# Substitutions in a minibinder against a Sharpea GNAT-family N-acyltransferase

The target was a predicted N-acyltransferase of the GNAT family from Sharpea.

Target sequence: MIKEIEYNQEVHDLVLEVFEACIAKDYSMAGQAYFKTVLEEYDYLNSHHVFYGLFEKDKLVGVIGYQDDVITFFYVRKDFQKKGYGRQLIAYVLKKMKGEYVYVDASPYALAIYEHLGFKKMEEMKTVDGIKTISMVYGGER

Starting binder sequence: MEEEERVYRRWRYRRLLREVERAFLGLLGFFRDANPESDSEAARADLHEAYREIMEAVERYYEEQQ

Here is the predicted structure of the unmutated complex.
């Protein structure tokens, strides 16, 4: 079940767990430190982003977040990956998000799932300040 | 071609907004680390509100030029 949630300790712990297991290798030590400081700003995150959680039997297994027309958070617990939950989360918020186009700065970890869903690269993969991402866009049909 | 220009312009705008956000959050972290005893919840709330108001004005300005 997918429902709107607040960014709280449970969400924080999930994001950090997935980041450490799947994403951190594409970040420098400074980039990781910065990202972790951002994760501590609960009030900022809740006031600027909309979050949805995917639950399986009351267990939070995935989180997605967006701000305006940008997907800003996308994390699925490692042992629940490759079961279609990531696709469900992205498809869900694509129906909620306004605007003709939806943007994301995708980590290499998530690139394939965005491409499968019809996102297109706007540029080649870049490393900026030790953070590796690819800007992508989804258009037209929501 | 006009659609690609609109998409590129929106993307570049969002990238600039992200840079401003990073700087703002960096300043909040700096103040917290530099003087923890002076860090007040009310003052931080005031800063967040001011930031939100500024960014809303920026978005309105952008939309008026579209």
């Amino acid at each position: 079940m997918i429902k709107e949630i607040e960014y709280n300790q449970e969400v924080h712990d999930l994001v950090l767990e997935v980041f450490e297991a799947c994403i951190a290798k594409d970040y420098s030590m400074a980039g990781q430190a910065y990202f972790k400081t951002v994760l501590e700003e609960y009030d900022y995150l809740n006031s600027h982003h909309v979050f949805y959680g995917l639950f399986e039997k009351d267990k939070l297994v995935g989180v997605i977040g967006y701000q305006d027309d940008v997907i800003t958070f996308f994390y699925v617990r490692k042992d629940f990956q490759k079961k279609g939950y990531g696709r469900q989360l992205i498809a869900y918020v694509l129906k909620k998000m306004k605007g003709e186009y939806v943007y994301v700065d995708a980590s290499p970890y998530a690139l394939a799932i965005y491409e499968h869903l019809g996102f297109k690269k706007m540029e080649e993969m870049k490393t900026v300040d030790g953070i590796k991402t690819i800007s992508m866009v989804y258009g037209g049909e929501r | 071609m006009e659609e690609e220009e609109r998409v590129y312009r929106r993307w570049r705008y969002r990238r600039l907004l992200r840079e401003v956000e990073r700087a703002f959050l960096g300043l909040l972290g700096f103040f917290r680390d530099a003087n923890p005893e002076s860090d007040s919840e009310a003052a931080r709330a005031d800063l967040h509100e001011a930031y939100r108001e500024i960014m809303e004005a920026v978005e309105r300005y952008y939309e008026e030029q579209q």

All structures and effects on binding were computed rather than measured, and they may be mistaken.

1. When W11F was introduced, the predicted verdict for binding was essentially no change. In the binder's first helix, W11 had rested against target Y103, M122, E123 and S135 and hydrogen-bonded to S135. Phenylalanine kept an aromatic ring but had no side-chain donor for such a bond. The variant could not be placed reliably on the target, so its contacts offered no explanation for the tie. The starting design remained the incumbent.

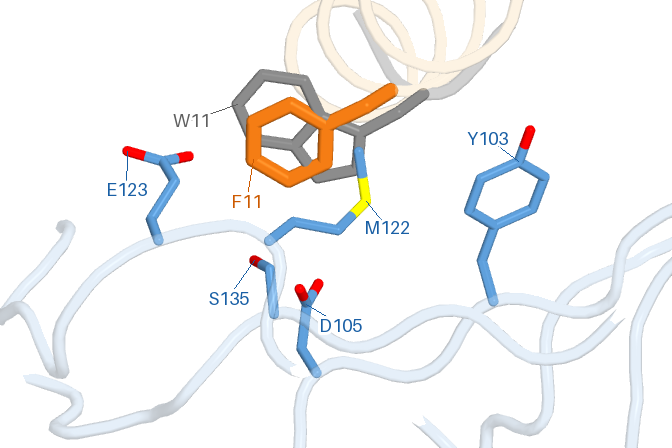
W11F, with the old side chain in gray, the new one in orange, and target Y103, D105, M122, E123 and S135 in blue. Only one of the repeated predictions is pictured each time, with dashes for its possible hydrogen bonds; the discussion ignores those that don't recur across predictions.

2. After W11H, the predicted affinity for the target was higher. The smaller ring stayed against target M122 and hydrogen-bonded to E123 in place of S135. It gave up the rest of the tryptophan's packing, and a backbone hydrogen bond between binder V7 and target Y103 also went. A compact polar ring beside the target's carboxylate seemed to be worth more than aromatic bulk. This design became the incumbent.

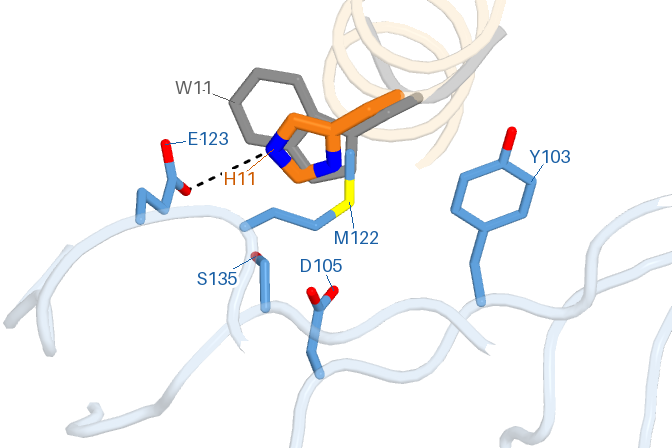
W11H beside target Y103, M122, E123 and S135.

3. Binding after N35G was tentatively predicted to improve. Position 35 lay in the binder's loop, and neither residue there engaged the target consistently, although binder H48 in the second helix gained a hydrogen bond to the target's own H48. Glycine allows backbone angles that most residues cannot adopt and may have let the helices settle differently, but no direct contact accounted for the gain. N35G was carried forward.

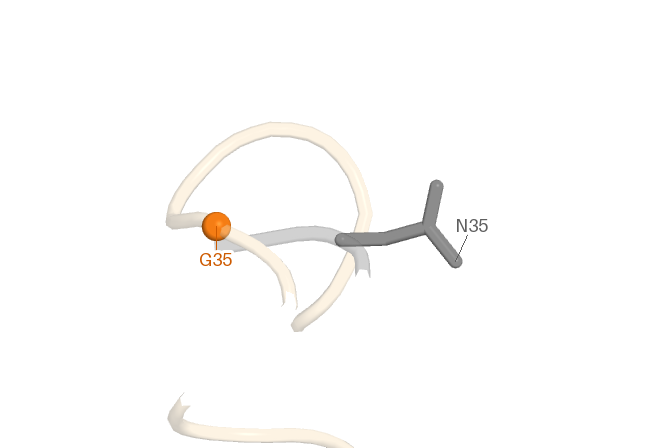
N35G, with the old binder laid onto the new pose and no target residue near enough to draw.

4. Within the binding region, L28Y/R44Q/Y51H disfavored modelled binding. Binder Y28 lay against target E41 as the leucine had, but Q44 lost the arginine's salt bridge to that glutamate. Binder H51 still reached target Y44 but no longer target H48. Binder F24 and H48 also came away from target Y44, and the histidine-to-histidine hydrogen bond disappeared. Either the lost charge pair or the loosened aromatic cluster could have been responsible. The incumbent was kept.

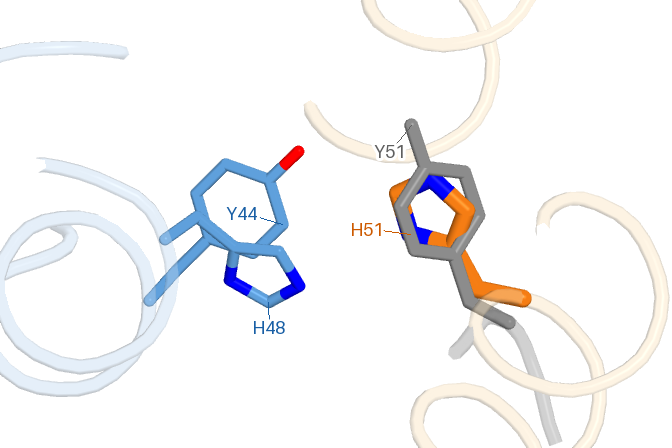
Y51H with target Y44 and H48.

5. With E21R introduced, the computed verdict was impaired binding. Binder E21, on the first helix, had both lain against target Y44 and hydrogen-bonded to it, whereas arginine kept only the packing. The contact of binder F24 with target Y44 went too, as did the salt bridge from binder R15 to target D105 and the bond between the two H48 residues. The tyrosine's hydroxyl probably favored an acceptor here, which arginine could not supply. The substitution was dropped.

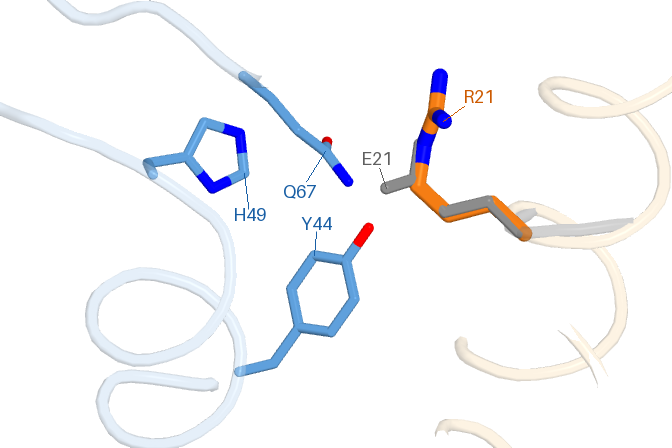
E21R near target Y44, H49 and Q67.

6. After R10L/H11L/R14T, the predicted affinity was far lower, and no dependable binding mode emerged. In the incumbent, binder R10 had paired with target D69, binder H11 with target E123, and binder R14 with target D105, while together they covered target V70, Y103 and M122. Removing all these polar partners from an acidic surface at once was a plausible cause, though no single substitution could be blamed. The incumbent stood.

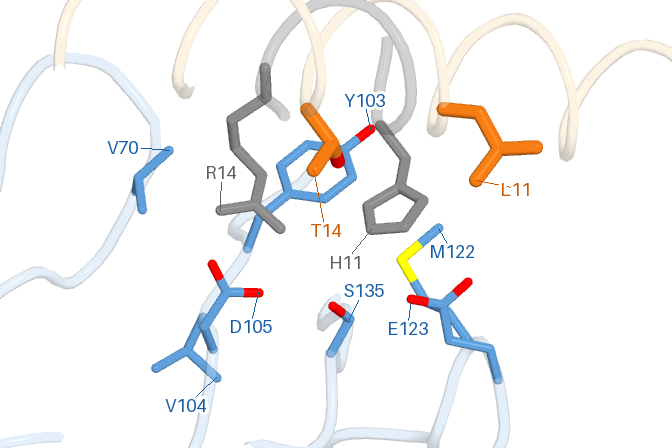
H11L and R14T, with the variant laid onto the earlier pose, among target V70, Y103, D105, M122 and E123.

7. Binding after F24I was provisionally computed to be reduced. Binder F24 had leaned on target Y44, but isoleucine made no lasting contact with the target, and binder L28, a turn further along the helix, lost touch with target E41. The shorter, branched side chain apparently could not reach the tyrosine as the flat phenyl ring had. The incumbent kept F24.

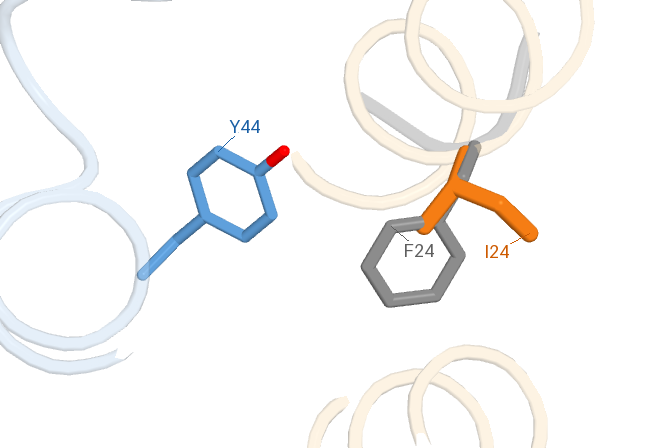
F24I next to target Y44.

8. At the interface, R15Q favored predicted binding. Binder R15 had formed a salt bridge with target D105 and a hydrogen bond with S135, but it also sat near the positive charge of target K126. Glutamine hydrogen-bonded to target E123 instead, and binder Y51 gained a hydrogen bond to target Y44. In this patch of mixed charge, a neutral amide may have relieved enough repulsion to outweigh the lost salt bridge. This design became the incumbent.

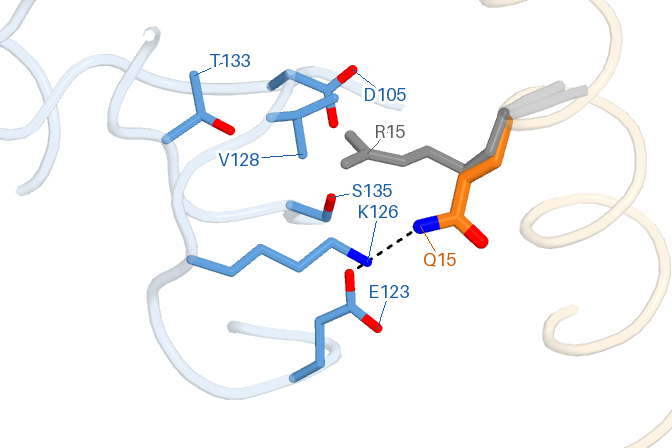
R15Q among target D105, E123, K126 and S135.

9. When R10M/R32Y/R44W was introduced, the predicted verdict was severely impaired binding. Each arginine had made a salt bridge, binder R10 with target D69, and binder R32 and R44 with target E41 from separate helices. None of the replacements was charged, and the variant's position on the target was too uncertain to assign contacts. Losing electrostatic anchors at both ends of the interface was the likely trouble, but their shares could not be separated. None of the substitutions was kept.

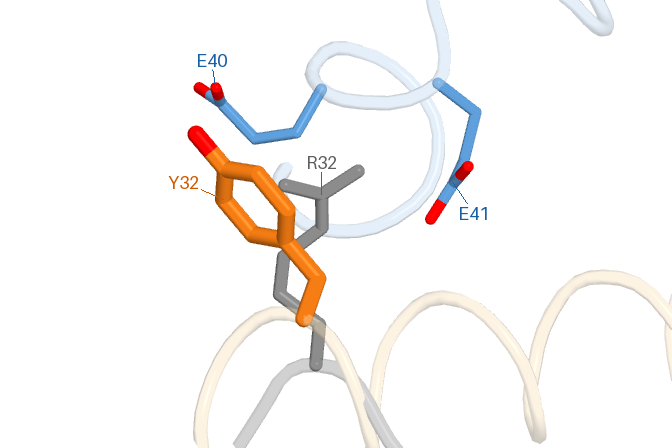
R32Y near target E40 and E41, with the variant laid onto the earlier pose.

10. After E21L, the computed affinity was much lower. Leucine could offer hydrophobic surface to target Y44 but could not replace the hydrogen bond made by binder E21, and the complex no longer had a trustworthy pose. Taken with E21R, this suggested that packing alone was insufficient and that the carboxylate itself mattered. E21 stayed in the incumbent.

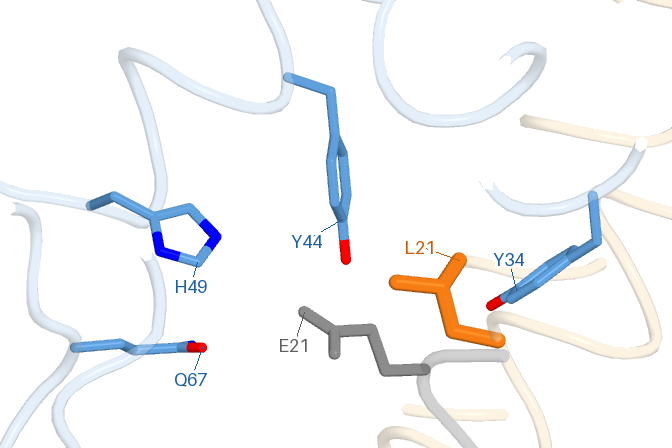
E21L with target Y34, Y44, H49 and Q67.

11. Binding after R14N was tentatively modelled as improved. Binder R14 had stretched across target V70 and Y103 to a salt bridge with D105. Asparagine stayed against target V70 and hydrogen-bonded to D69. Meanwhile binder H11 settled against target Y103, and the backbone hydrogen bond between binder V7 and that tyrosine returned. A shorter polar side chain may have let the helix sit more snugly on the target's sheet. R14N joined the incumbent.

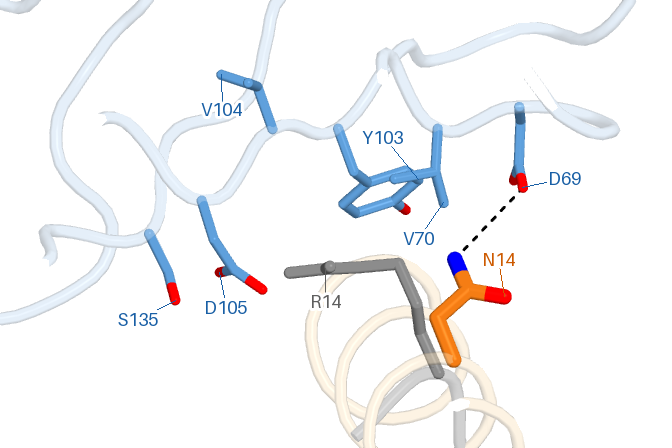
R14N among target D69, V70, Y103 and D105.

12. Along the binder's first helix, Y8W/L17K/R18K favored binding in the prediction. Binder Y8 had only grazed target M122, whereas the larger W8 rested against it. Binder L17 had lacked a regular partner, but K17 formed a salt bridge with target D68, and binder K18 preserved the arginine's bridge to target D105. Both the added packing and the new charge pair were plausible contributors, and neither was tested alone. All three substitutions were carried forward.

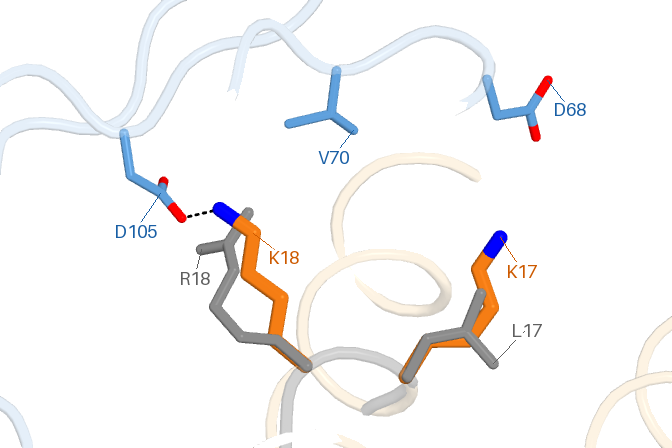
R18K and L17K with target D68, V70 and D105.

13. With R9I introduced, the modelled verdict was weaker binding. Neither arginine nor isoleucine at this first-helix position held a contact with the target, but neighboring binder R10 lost a salt bridge that it had been making with target D68. A beta-branched residue suits a helix less well than arginine and might have disturbed it locally, although the contacts did not establish that. The incumbent was unchanged.

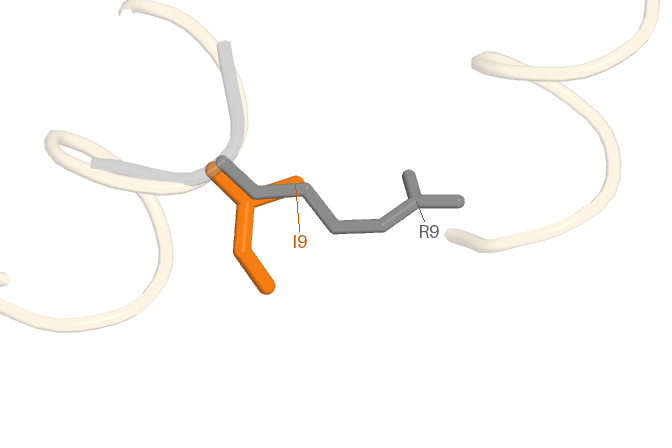
R9I, with no target residue close enough to be drawn.

14. After R22L, the expected affinity was lower. Binder R22 had lain along target Y34 and D129, forming a salt bridge with the aspartate. Leucine stayed against target Y34 and gained a backbone hydrogen bond to it, but lost D129. Among other shifts, binder Q15 exchanged target D105 for S135, binder L25 left target Y34, and the bond between the H48 residues broke. The site appeared to reward a positive tip as well as an aliphatic stem. R22 was retained.

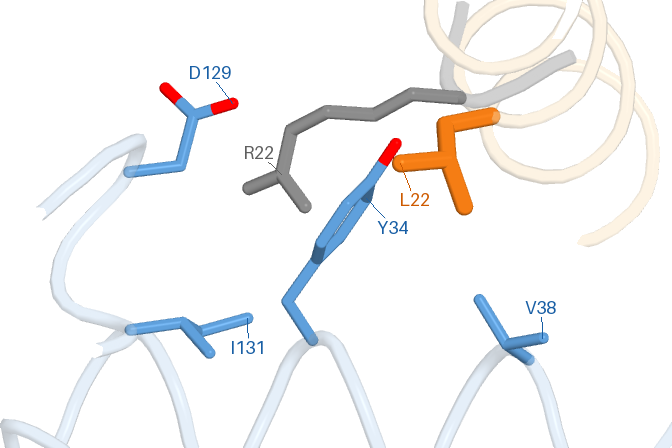
R22L beside target Y34, V38, D129 and I131.

15. Binding after N14H was provisionally predicted to be about the same. Histidine reproduced the asparagine's hydrogen bond to target D69 and its contact with V70, and also reached Y103, while binder W8 gained contact with target E123. Against that, binder K17 lost its bridge to target D68, and binder H48 and Y51 lost their hydrogen bonds to target H48 and Y44, respectively. The gains and losses may have cancelled. The incumbent kept N14.

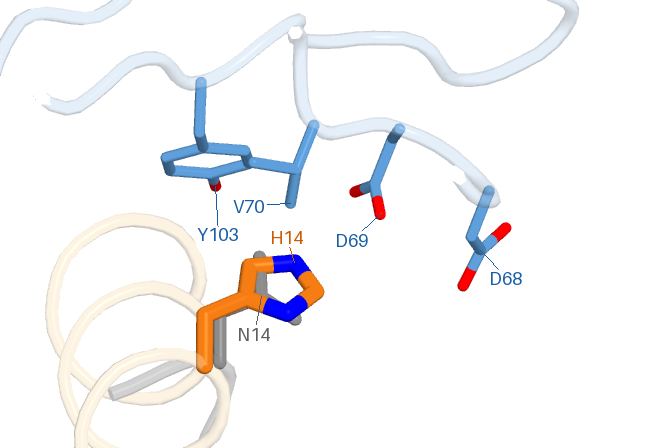
N14H among target D68, D69, V70 and Y103.

16. In the binder's first helix, L16N/L27K/R32H strongly disfavored predicted binding. Positions 16 and 27 had no persistent target partner before or after. Binder R32 had made a salt bridge with target E41 and a hydrogen bond to the backbone of E40, whereas histidine merely brushed E41. Binder L25 also lost target Y34, and target H48 lost its hydrogen bond to binder H48 and its packing with binder Y51. The missing arginine was the obvious suspect, but replacing the leucines might also have unsettled the binder's fold. The design was set aside.

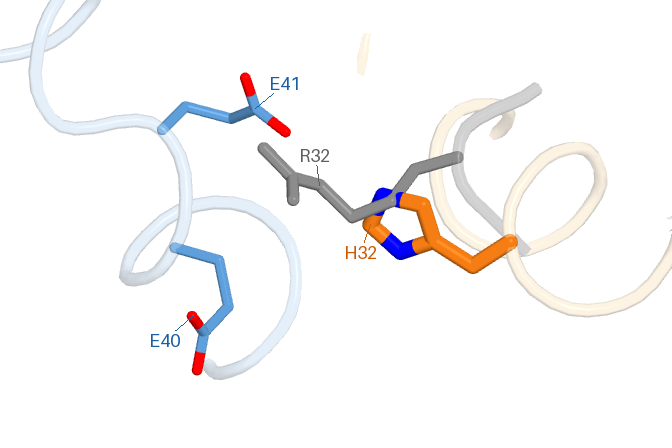
R32H with target E40 and E41.

17. When R22K/R32F/Y51W was introduced, the computed verdict was a loss of affinity. Binder K22 preserved the arginine's contacts with target Y34 and D129, salt bridge included. Binder F32, however, let go of target E40 and E41, and binder W51 lost target Y44 and only skimmed target H48. Binder R10, F24 and L25 also lost their links to target D68, Y34's neighbor in the interface Y44, and Y34 itself, respectively. The contacts pointed more to positions 32 and 51 than to 22, without isolating either. The incumbent stood.

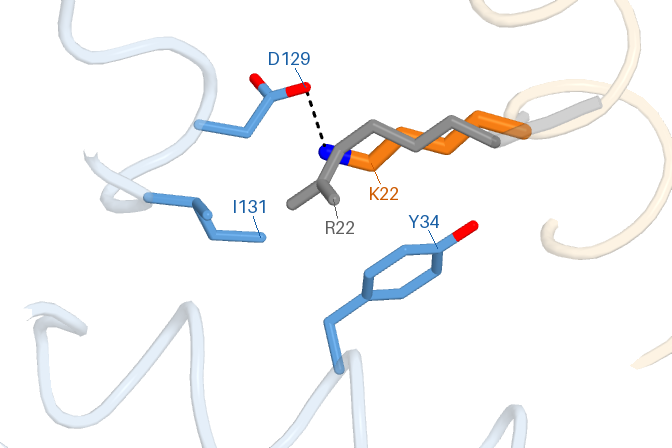
R22K near target Y34, D129 and I131.

18. After G26S, the predicted affinity was about the same. Glycine and serine alike made only glancing contact with target Y34 from the first helix, and binder W8 picked up a contact with target E123 to no evident benefit. Position 26 seemed to have room for a small side chain but little to gain from one. The substitution was not carried forward.

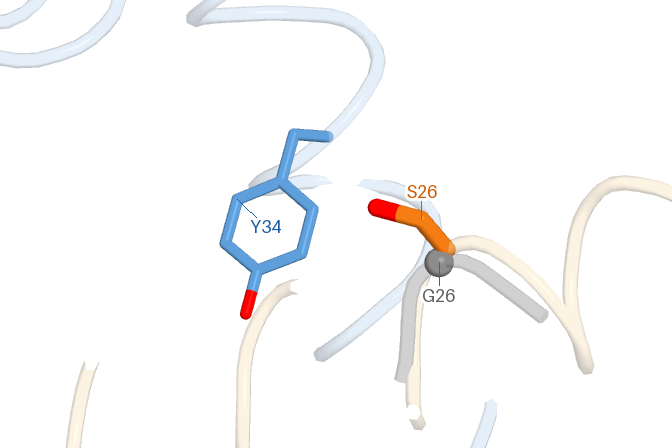
G26S beside target Y34.

The best binder overall was design 12, which carried Y8W/W11H/R14N/R15Q/L17K/R18K/N35G. It was predicted to bind far better than the starting design, and its interface was modelled with confidence.

Final binder sequence: MEEEERVWRRHRYNQLKKEVERAFLGLLGFFRDAGPESDSEAARADLHEAYREIMEAVERYYEEQQ

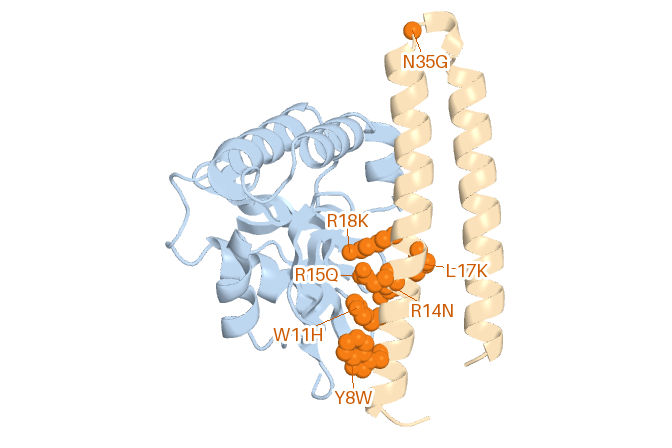
The final complex, with the target in pale blue, the binder in pale orange and the side chains that differ from the start as orange spheres.

Over the target's sheet and its acidic surroundings, the predictions favored modest polar side chains at binder positions 11, 14 and 15. These were histidine at 11 for target E123, asparagine or histidine at 14 for target D69, and glutamine at 15, which bonded to target D105 in the final complex. Beside them, binder V7 covered target Y101, Y103 and V137, and binder W8 covered target M122. Positive residues at binder positions 10, 17 and 18 met target D68, D69 and D105, although W8, K17 and K18 were supported only as a group.

Around target Y44, the predictions favored glutamate at binder position 21 and phenylalanine at 24, each backed by single substitutions, with binder L25, H48 and Y51 completing the cluster. They also favored a long positive side chain at 22 for target Y34 and D129, and glycine at 35 in the binder's loop. Arginines at binder positions 32 and 44 appeared to anchor target E41, though that evidence came only from combined substitutions.

The changes to avoid, by these predictions, were replacing the binder's charged or hydrogen-bonding interface residues with hydrophobic ones, thinning the cluster around target Y44, and putting isoleucine at binder position 9. Positive charge also needed the right place, since arginine at binder positions 14 and 15 did worse than neutral amides despite forming salt bridges.